Q: What are the two sequences?

A: The target is an ESAT-6-like protein from Mycobacteriaceae, possibly just one domain of it: MSLRVTADELEQHAVFADSVANQLIDRHMKLAGRMTDLLSSGWTGAGADACQAAWDEWNEGFRLMIQGLTDEAQALQLASTAYRNSDTDAATRLHDAGTQL

The starting binder is a nanobody of 118 residues: QVQLVETGGGLVQPGGSLKLSCAASGSTSDILVTGWYRQAPGKQRELVATMYFNGNKKSEDSVKGRFTISRDNAKNTVYLQMNSLKPEDTAVYYCNAYDLDSPFPQYWGQGTQVTVSS

In silico complex, binder last:
């Protein structure tokens, strides 16, 4: 028995990964608004500098996470397309074989 | 470093339509979200539509069914199609880009005036 993964299932997983990325971005934008307000409030000194540095580092990690989700969604979409093309090719070969008699 | 320029505002009668453009230039490859906001006199700026980097989009309830966001990647331009305009849609419309590859992740355009009046 071969693995039963459909092109529709792969596309659904790609859509889900994209949806997760969008939800994470929405939450990040809300947090970023609050962090920008804090860091632009006139707050200065070693504590403010450390907070800015931690925020910058967190943002780089967030960007990499979103890029990873996007790469996963794209890979799933490509796999879905390949599965659809394989099913079409198989149907065409069966038709051609049936007419060669 | 992203620069945003809005165009397409103007005066229109109630029930009319306008299409706004937000052209982005500079280091645009890492923009995660482009949004349209509006600010009426004496009111706070409010979000009206969102375009995510992956092509997903949404319009906020106040304009749902009337405003549609779209994108032309070749021109680095995001559009806001505004239909069935009402006097309460009168505002300055701003384009915003959210980009994590900078010290200030949000960039704003200068805005374009939309006036809906008979």
């Amino acid at each position: 028995m071969s693995l039963r993964v459909t092109a529709d299932e792969l596309e659904q997983h790609a859509v889900f990964a994209d949806s997760v990325a969008n939800q994470l971005i929405d939450r990040h934008m809300k947090l970023a608004g609050r962090m920008t307000d804090l860091l632009s409030s006139g707050w200065t000194g070693a504590g403010a500098d450390a907070c800015q540095a931690a925020w910058d580092e967190w943002n780089e990690g967030f960007r990499l996470m979103i890029q990873g989700l996007t790469d996963e969604a794209q890979a799933l979409q490509l796999a879905s397309t390949a599965y659809r093309n394989s099913d079409t090719d198989a149907a065409t070969r069966l038709h051609d074989a049936g007419t060669q008699l | 470093q992203v620069q945003l320029v809005e165009t397409g505002g103007g005066l229109v009668q109630p029930g009319g339509s306008l299409k706004l453009s937000c052209a982005a230039s500079g280091s645009t490859s890492d923009i995660l979200v482009t949004g349209w906001y509006r600010q009426a006199p004496g009111k706070q700026r409010e979000l009206v539509a969102t375009m995510y980097f992956n092509g997903n989009k949404k319009s906020e309830d106040s304009v749902k069914g009337r405003f549609t966001i779209s994108r032309d990647n070749a021109k680095n331009t995001v559009y806001l199609q505004m239909n069935s305009l009402k006097p309460e849609d009168t505002a300055v419309y701003y384009c915003n880009a959210y980009d994590l590859d900078s010290p200030f992740p949000q960039y704003w355009g200068q805005g374009t005036q939309v006036t809906v009046s008979s």

Q: Where does the nanobody sit?

A: On a helical surface that includes the target's D18, N22, I25, D26, H28, M29, A32, T36, F62, R63, I66 and T70. All three of its binding loops, CDR1, CDR2 and CDR3, reach this site. Numbering runs sequentially along each chain, without an antibody scheme. Every structure and effect on binding here comes from prediction, not laboratory measurement. Each round makes swaps in the parent, the best binder so far.

Q: What do Y52N and Y98V do?

A: Predicted affinity falls sharply. In the parent, Y52 in CDR2 lies against the target's N22 and D26 and hydrogen-bonds to D26. Y98 in CDR3 covers the target's H28, M29 and A32 and hydrogen-bonds to H28. The variant cannot be placed reliably, perhaps because two broad rings give way to short side chains.

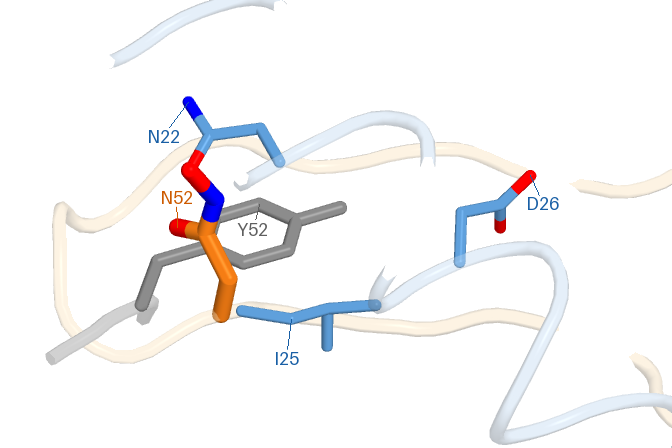
Y52N beside the target's N22, I25 and D26, with the old side chain gray, the new one orange and target residues blue. These views use one predicted model apiece and draw its polar contacts as dashes; the text counts only contacts that most of the models share.

Q: How about N54A with L100T?

A: The calculation strongly disfavors them. N54 in CDR2 hydrogen-bonds to the target's N22 and the backbone of D18, while L100 in CDR3 rests on the target's F62 and R63. Alanine has no amide for such bonds and threonine offers less greasy surface, but no dependable pose emerges to show which matters.

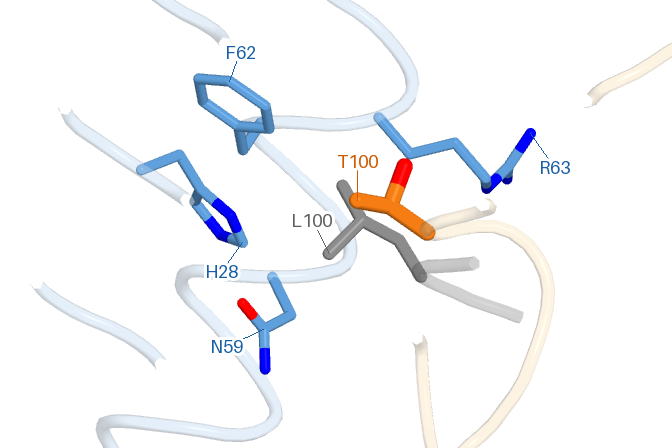
L100T with the target's H28, N59, F62 and R63.

Q: And Y52L with N54Y?

A: The predicted effect is strongly negative, and the binder's position becomes uncertain. Leucine cannot make Y52's hydrogen bond to the target's D26, and tyrosine may be too long to replace N54 beside D18 and N22.

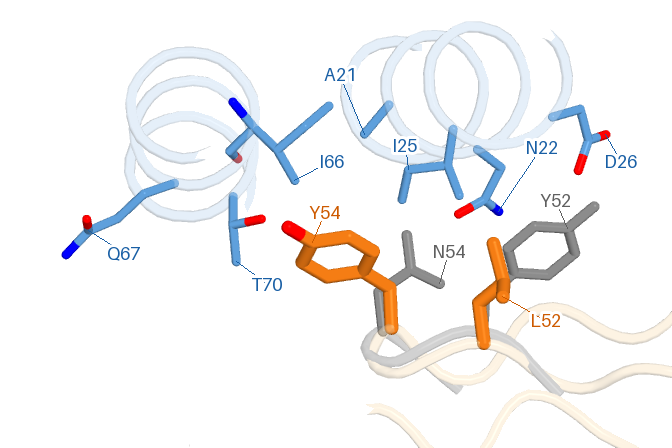
N54Y and Y52L overlaid on the parent's pose, near the target's N22, I25, D26 and I66.

Q: What happens with Y52S and K58W?

A: Predicted affinity drops steeply, with no trustworthy pose. K58 in CDR2 forms a salt bridge with the target's D26, the same carboxylate that Y52 engages. Serine is probably too short to reach it and tryptophan is uncharged, so D26 may lose both partners.

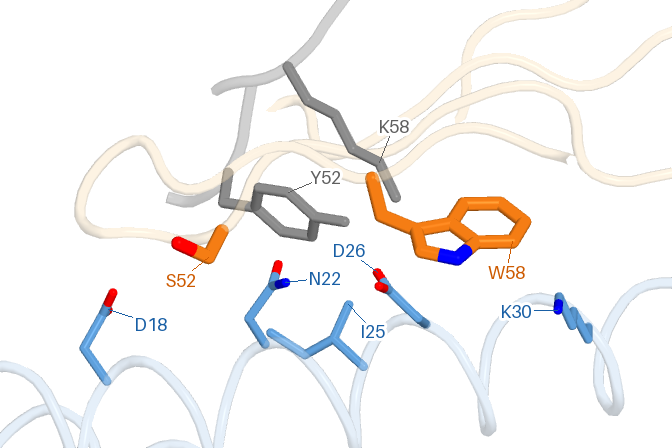
Y52S and K58W with the target's N22, I25, D26 and K30.

Q: What about Y52W and N54K?

A: They are heavily disfavored by the calculation, which settles on no clear placement. Tryptophan stays aromatic but lacks the hydroxyl that tyrosine offers the target's D26. Lysine could in principle pair with the target's D18, though it cannot copy asparagine's compact hydrogen bonding.

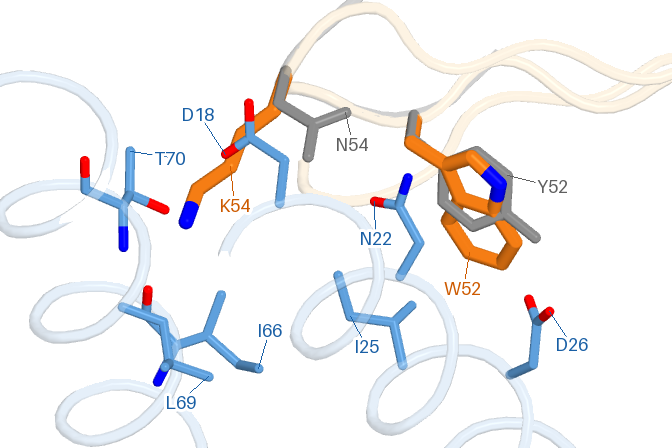
Y52W and N54K overlaid on the parent's pose, near the target's D18, N22, D26 and I66.

Q: And Y52S paired with N56T?

A: The predicted effect is large and negative, again without a reliable pose. The binder's N56, in CDR2, only grazes the target's D18 and N22. Losing Y52's ring and its bond to D26 seems the likelier cause, although neither swap is tested alone.

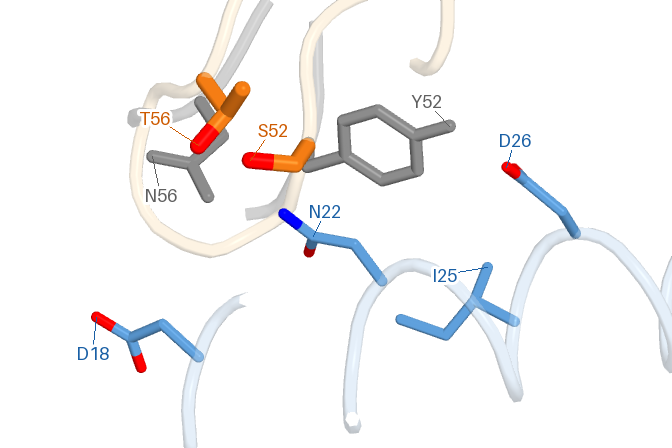
Y52S and N56T overlaid on the parent's pose, near the target's D18, N22, I25 and D26.

Q: How do V33Y and K58S fare?

A: Predicted affinity falls a long way. V33 in CDR1 sits against the target's M29, where tyrosine may be too bulky, and serine gives up K58's salt bridge to D26. The modelled placement is too uncertain to separate these explanations.

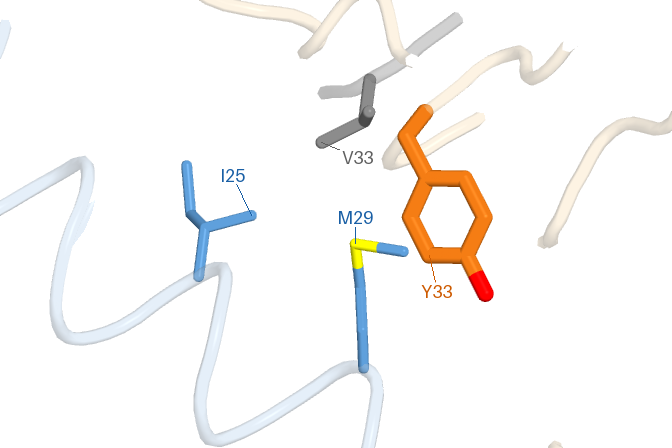
V33Y with the target's I25 and M29.

Q: What do D101S and P103R do in CDR3?

A: Predicted affinity rises, and this variant becomes the parent. D101 lies near the target's E60, two negative charges together, whereas neutral S101 just brushes R63. P103 has no lasting contact, but R103 forms a salt bridge with the target's D56. Less repulsion, new attraction or both could explain the gain.

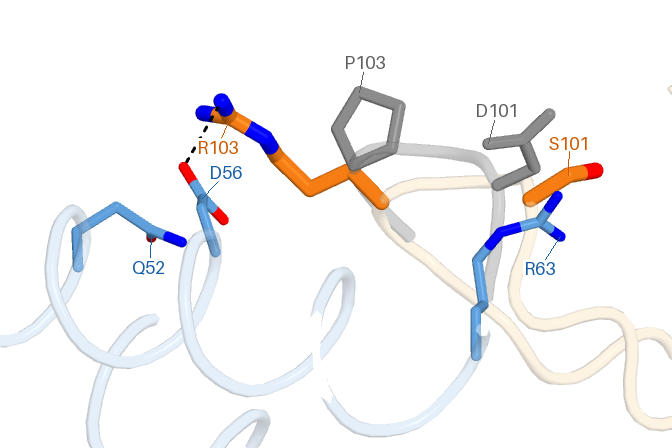
P103R and D101S with the target's Q52, D56 and R63.

Q: What about Y98F and L100I?

A: The calculation favors them, and both are carried forward. F98 loses the hydrogen bond to the target's H28 but still covers H28, M29 and A32, suggesting that the ring matters more than the hydroxyl. I100 keeps leucine's contacts with the target's H28 and R63 but leaves F62. Elsewhere, the binder's N54 gains packing against D18. These contacts do not clearly explain the improvement.

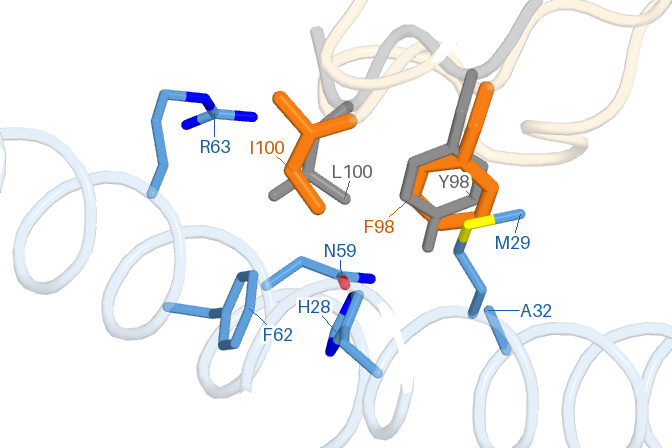
L100I and Y98F with the target's H28, M29, A32, F62 and R63.

Q: And L32K with P105A?

A: The predicted effect is sharply negative. L32 in CDR1 leans on the target's I25, a greasy surface poorly suited to a charge, and K32 finds no stable contact. In CDR3, P105 skims the target's A32 and T36, while A105 skims R63. The binder shifts: its framework residue Y37 gains a hold on M29, but F53 leaves I66 and N54 loses its backbone bond and packing at D18.

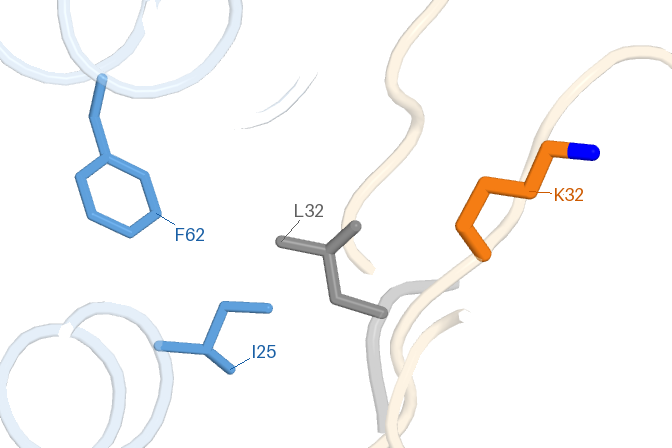
L32K with the target's I25 and F62.

Q: How about Y52T and F104W?

A: Predicted affinity falls markedly. T52 only grazes the target's N22 and I25, with no bond to D26. In CDR3, F104 rests on the target's T36, whereas W104 lies against D56. The pose moves, taking the binder's F53 off I25 and I66 and breaking N54's bond to the D18 backbone. New contacts with I25, M29 and I66 apparently do not compensate.

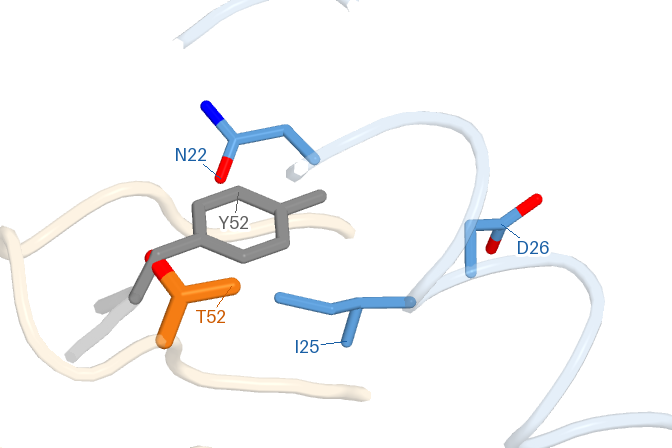
Y52T with the target's N22, I25 and D26.

Q: What comes of Y52N with N54H?

A: The calculation strongly disfavors the pair and cannot place the binder with confidence. Both new side chains can hydrogen-bond, but polarity alone may not suffice. Reaching the target's D26, N22 and D18 probably also takes the right length and shape.

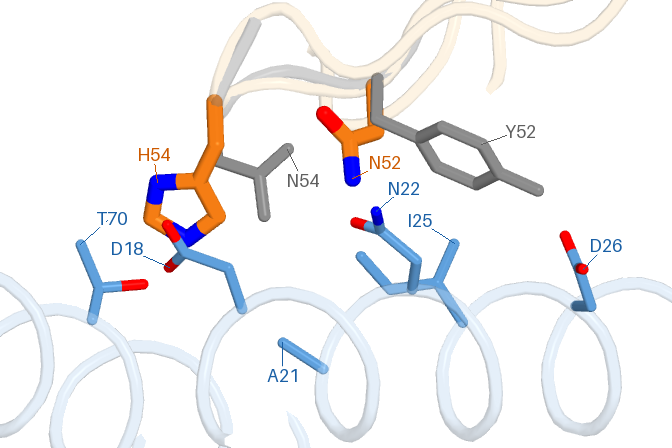
N54H and Y52N overlaid on the parent's pose, near the target's D18, N22, I25 and D26.

Q: And S101K with F104L?

A: Predicted affinity declines steeply. S101 has no persistent contact in this parent, while K101 presses against the target's R63, bringing two positive charges together. L104 loses phenylalanine's contact with the target's T36, and N54's bond to the D18 backbone goes too. Repulsion is a plausible contributor, though it is not isolated.

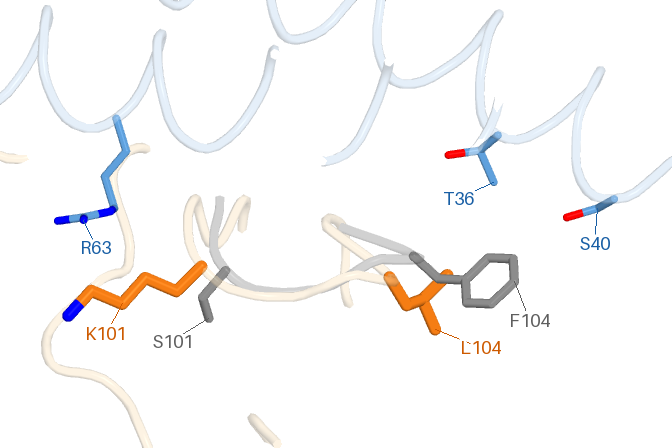
S101K and F104L with the target's T36, S40 and R63.

Q: What do I100F and P105R do?

A: Their predicted effect is strongly negative. F100 keeps the target's R63 but trades H28 for I66, and R105 finds no steady partner. The binder's F104 picks up H28 and F62, while F98 loses H28 and A32 and N54 loses its D18 backbone bond. A bulkier residue or the missing proline may rearrange CDR3.

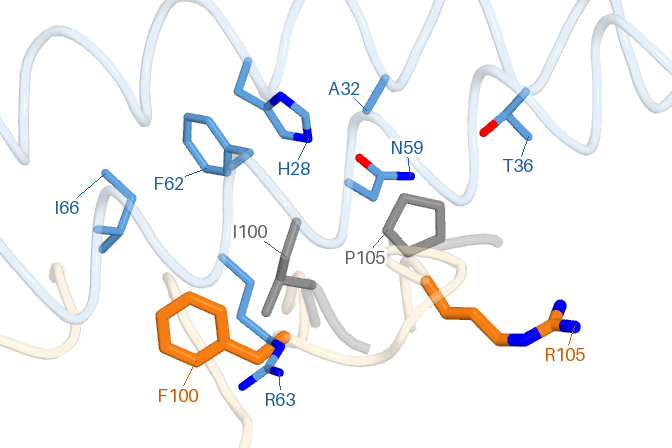
I100F and P105R with the target's H28, A32, T36, R63 and I66.

Q: How about L32F and F104L?

A: They are heavily disfavored by the calculation. F32 keeps the target's I25 and adds I66, but L104 again fails to hold T36, and the binder's N54 loses its packing and backbone bond at D18. Extra hydrophobic contact in one loop may not repay losses in the others.

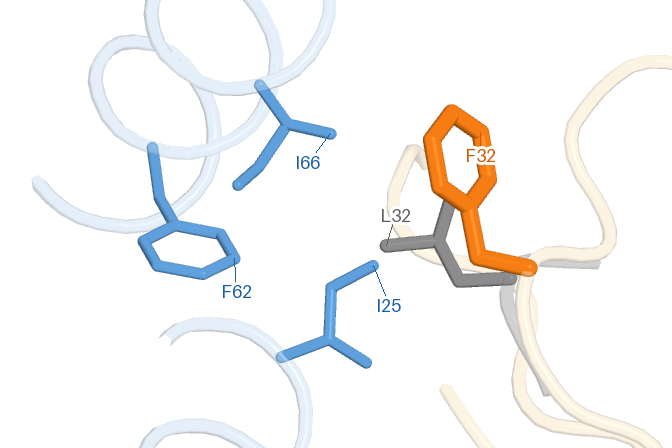
L32F with the target's I25, F62 and I66.

Q: What happens with F53V and K57T in CDR2?

A: Predicted affinity rises, making this the new parent. F53 lies across the target's I25, I66 and T70, whereas V53 only brushes I25 and I66. Neither residue at 57 holds a steady contact. Elsewhere, the binder's L32 gains F62, N54 adds a hydrogen bond to D18, and F104 reaches S40. A smaller residue at 53 may let the loops settle better, but K57T could contribute too.

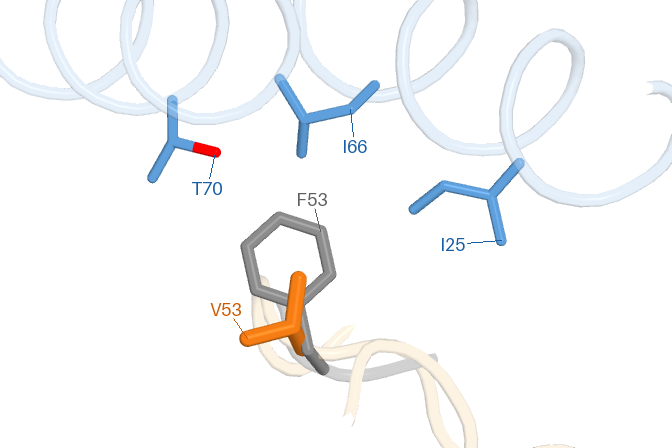
F53V with the target's I25, I66 and T70.

Q: And N56S with F104P?

A: Predicted affinity is essentially unchanged, so the parent stays. The binder's S56 hydrogen-bonds to the target's N22, which asparagine only grazes, and I100 picks up F62. P104 gives up packing on the target's T36 and S40, merely skimming T36. Gains and losses may cancel, or both may be small.

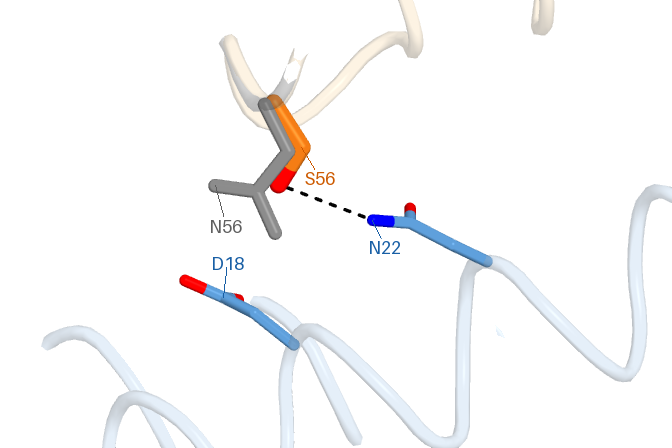
N56S with the target's D18 and N22.

Q: What about N56R and F98L?

A: The predicted effect is large and negative. R56 only brushes the target's V15, D18 and N22, forming no salt bridge. L98 keeps the target's H28 and M29 but loses A32, while V33 gains I25. Leucine may cover this patch less well than a flat ring, though the arginine could share the blame.

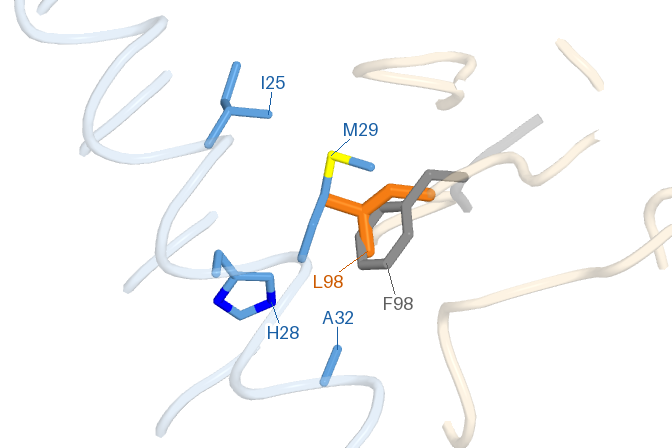
F98L with the target's I25, H28, M29 and A32.

Q: And N56S with Q106D?

A: The predicted effect is about neutral, and neither swap is kept. S56 again hydrogen-bonds to the target's N22. In CDR3, Q106 has only a glancing contact with the target's M29, and D106 has no steady one. With so little lost, the new hydrogen bond seems to be worth little.

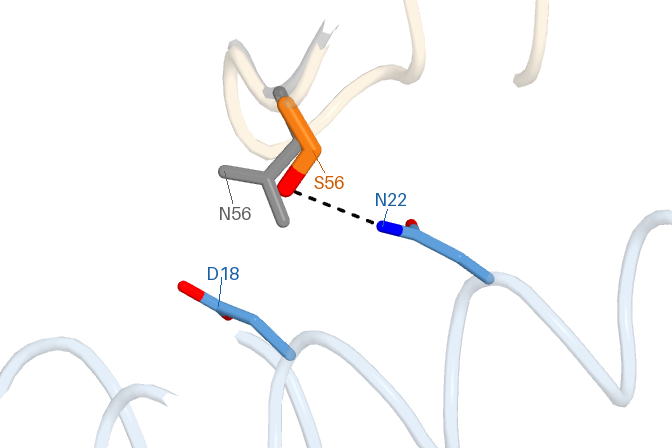
N56S beside the target's D18 and N22.

Q: Which design is best overall?

A: The one carrying F53V, K57T, Y98F, L100I, D101S and P103R. Its predicted affinity is far above the start's, and its interface is modelled with confidence.

Its sequence is: QVQLVETGGGLVQPGGSLKLSCAASGSTSDILVTGWYRQAPGKQRELVATMYVNGNTKSEDSVKGRFTISRDNAKNTVYLQMNSLKPEDTAVYYCNAFDISSRFPQYWGQGTQVTVSS

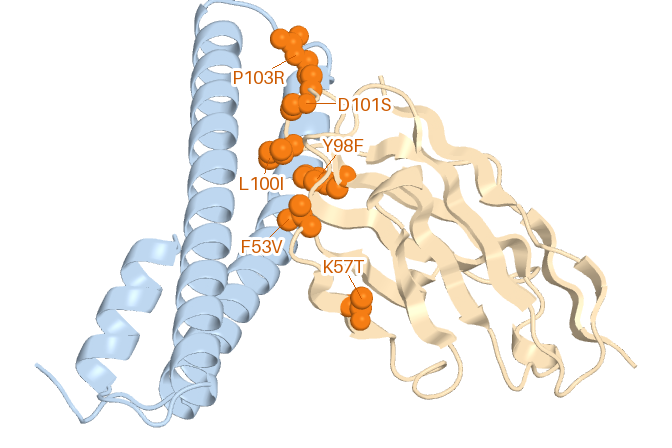
The whole final complex, with the target pale blue, the binder pale orange and side chains that differ from the start as orange spheres.

Q: What does this target want from a binder?

A: Since swaps come in pairs, preferences at single positions are inferences. The predictions favor a precise polar arrangement in CDR2: Y52 and K58 on the target's D26, and N54 on D18 and N22. Every variant that replaces one of these three is strongly disfavored.

Beside that, they favor hydrophobic side chains of moderate size: L32 on the target's I25 and F62, V33 on M29, I100 on H28, N59 and R63, and a small valine at 53. Position 98 appears to want an aromatic ring over the target's H28, M29 and A32, with no hydroxyl needed.

The predictions also favor neutral serine at 101 together with arginine at 103, though in the final model R103 lies against the target's Q52 and no longer bridges to D56. F104 covers the target's T36 and S40, but proline is tolerated there alongside N56S.

They argue against either charge at 101, near the target's E60 and R63, against lysine at 32, and against extra bulk at 32, 33 or 100. Above all, they favor keeping CDR2's hydrogen bonds and salt bridge intact over adding contacts elsewhere.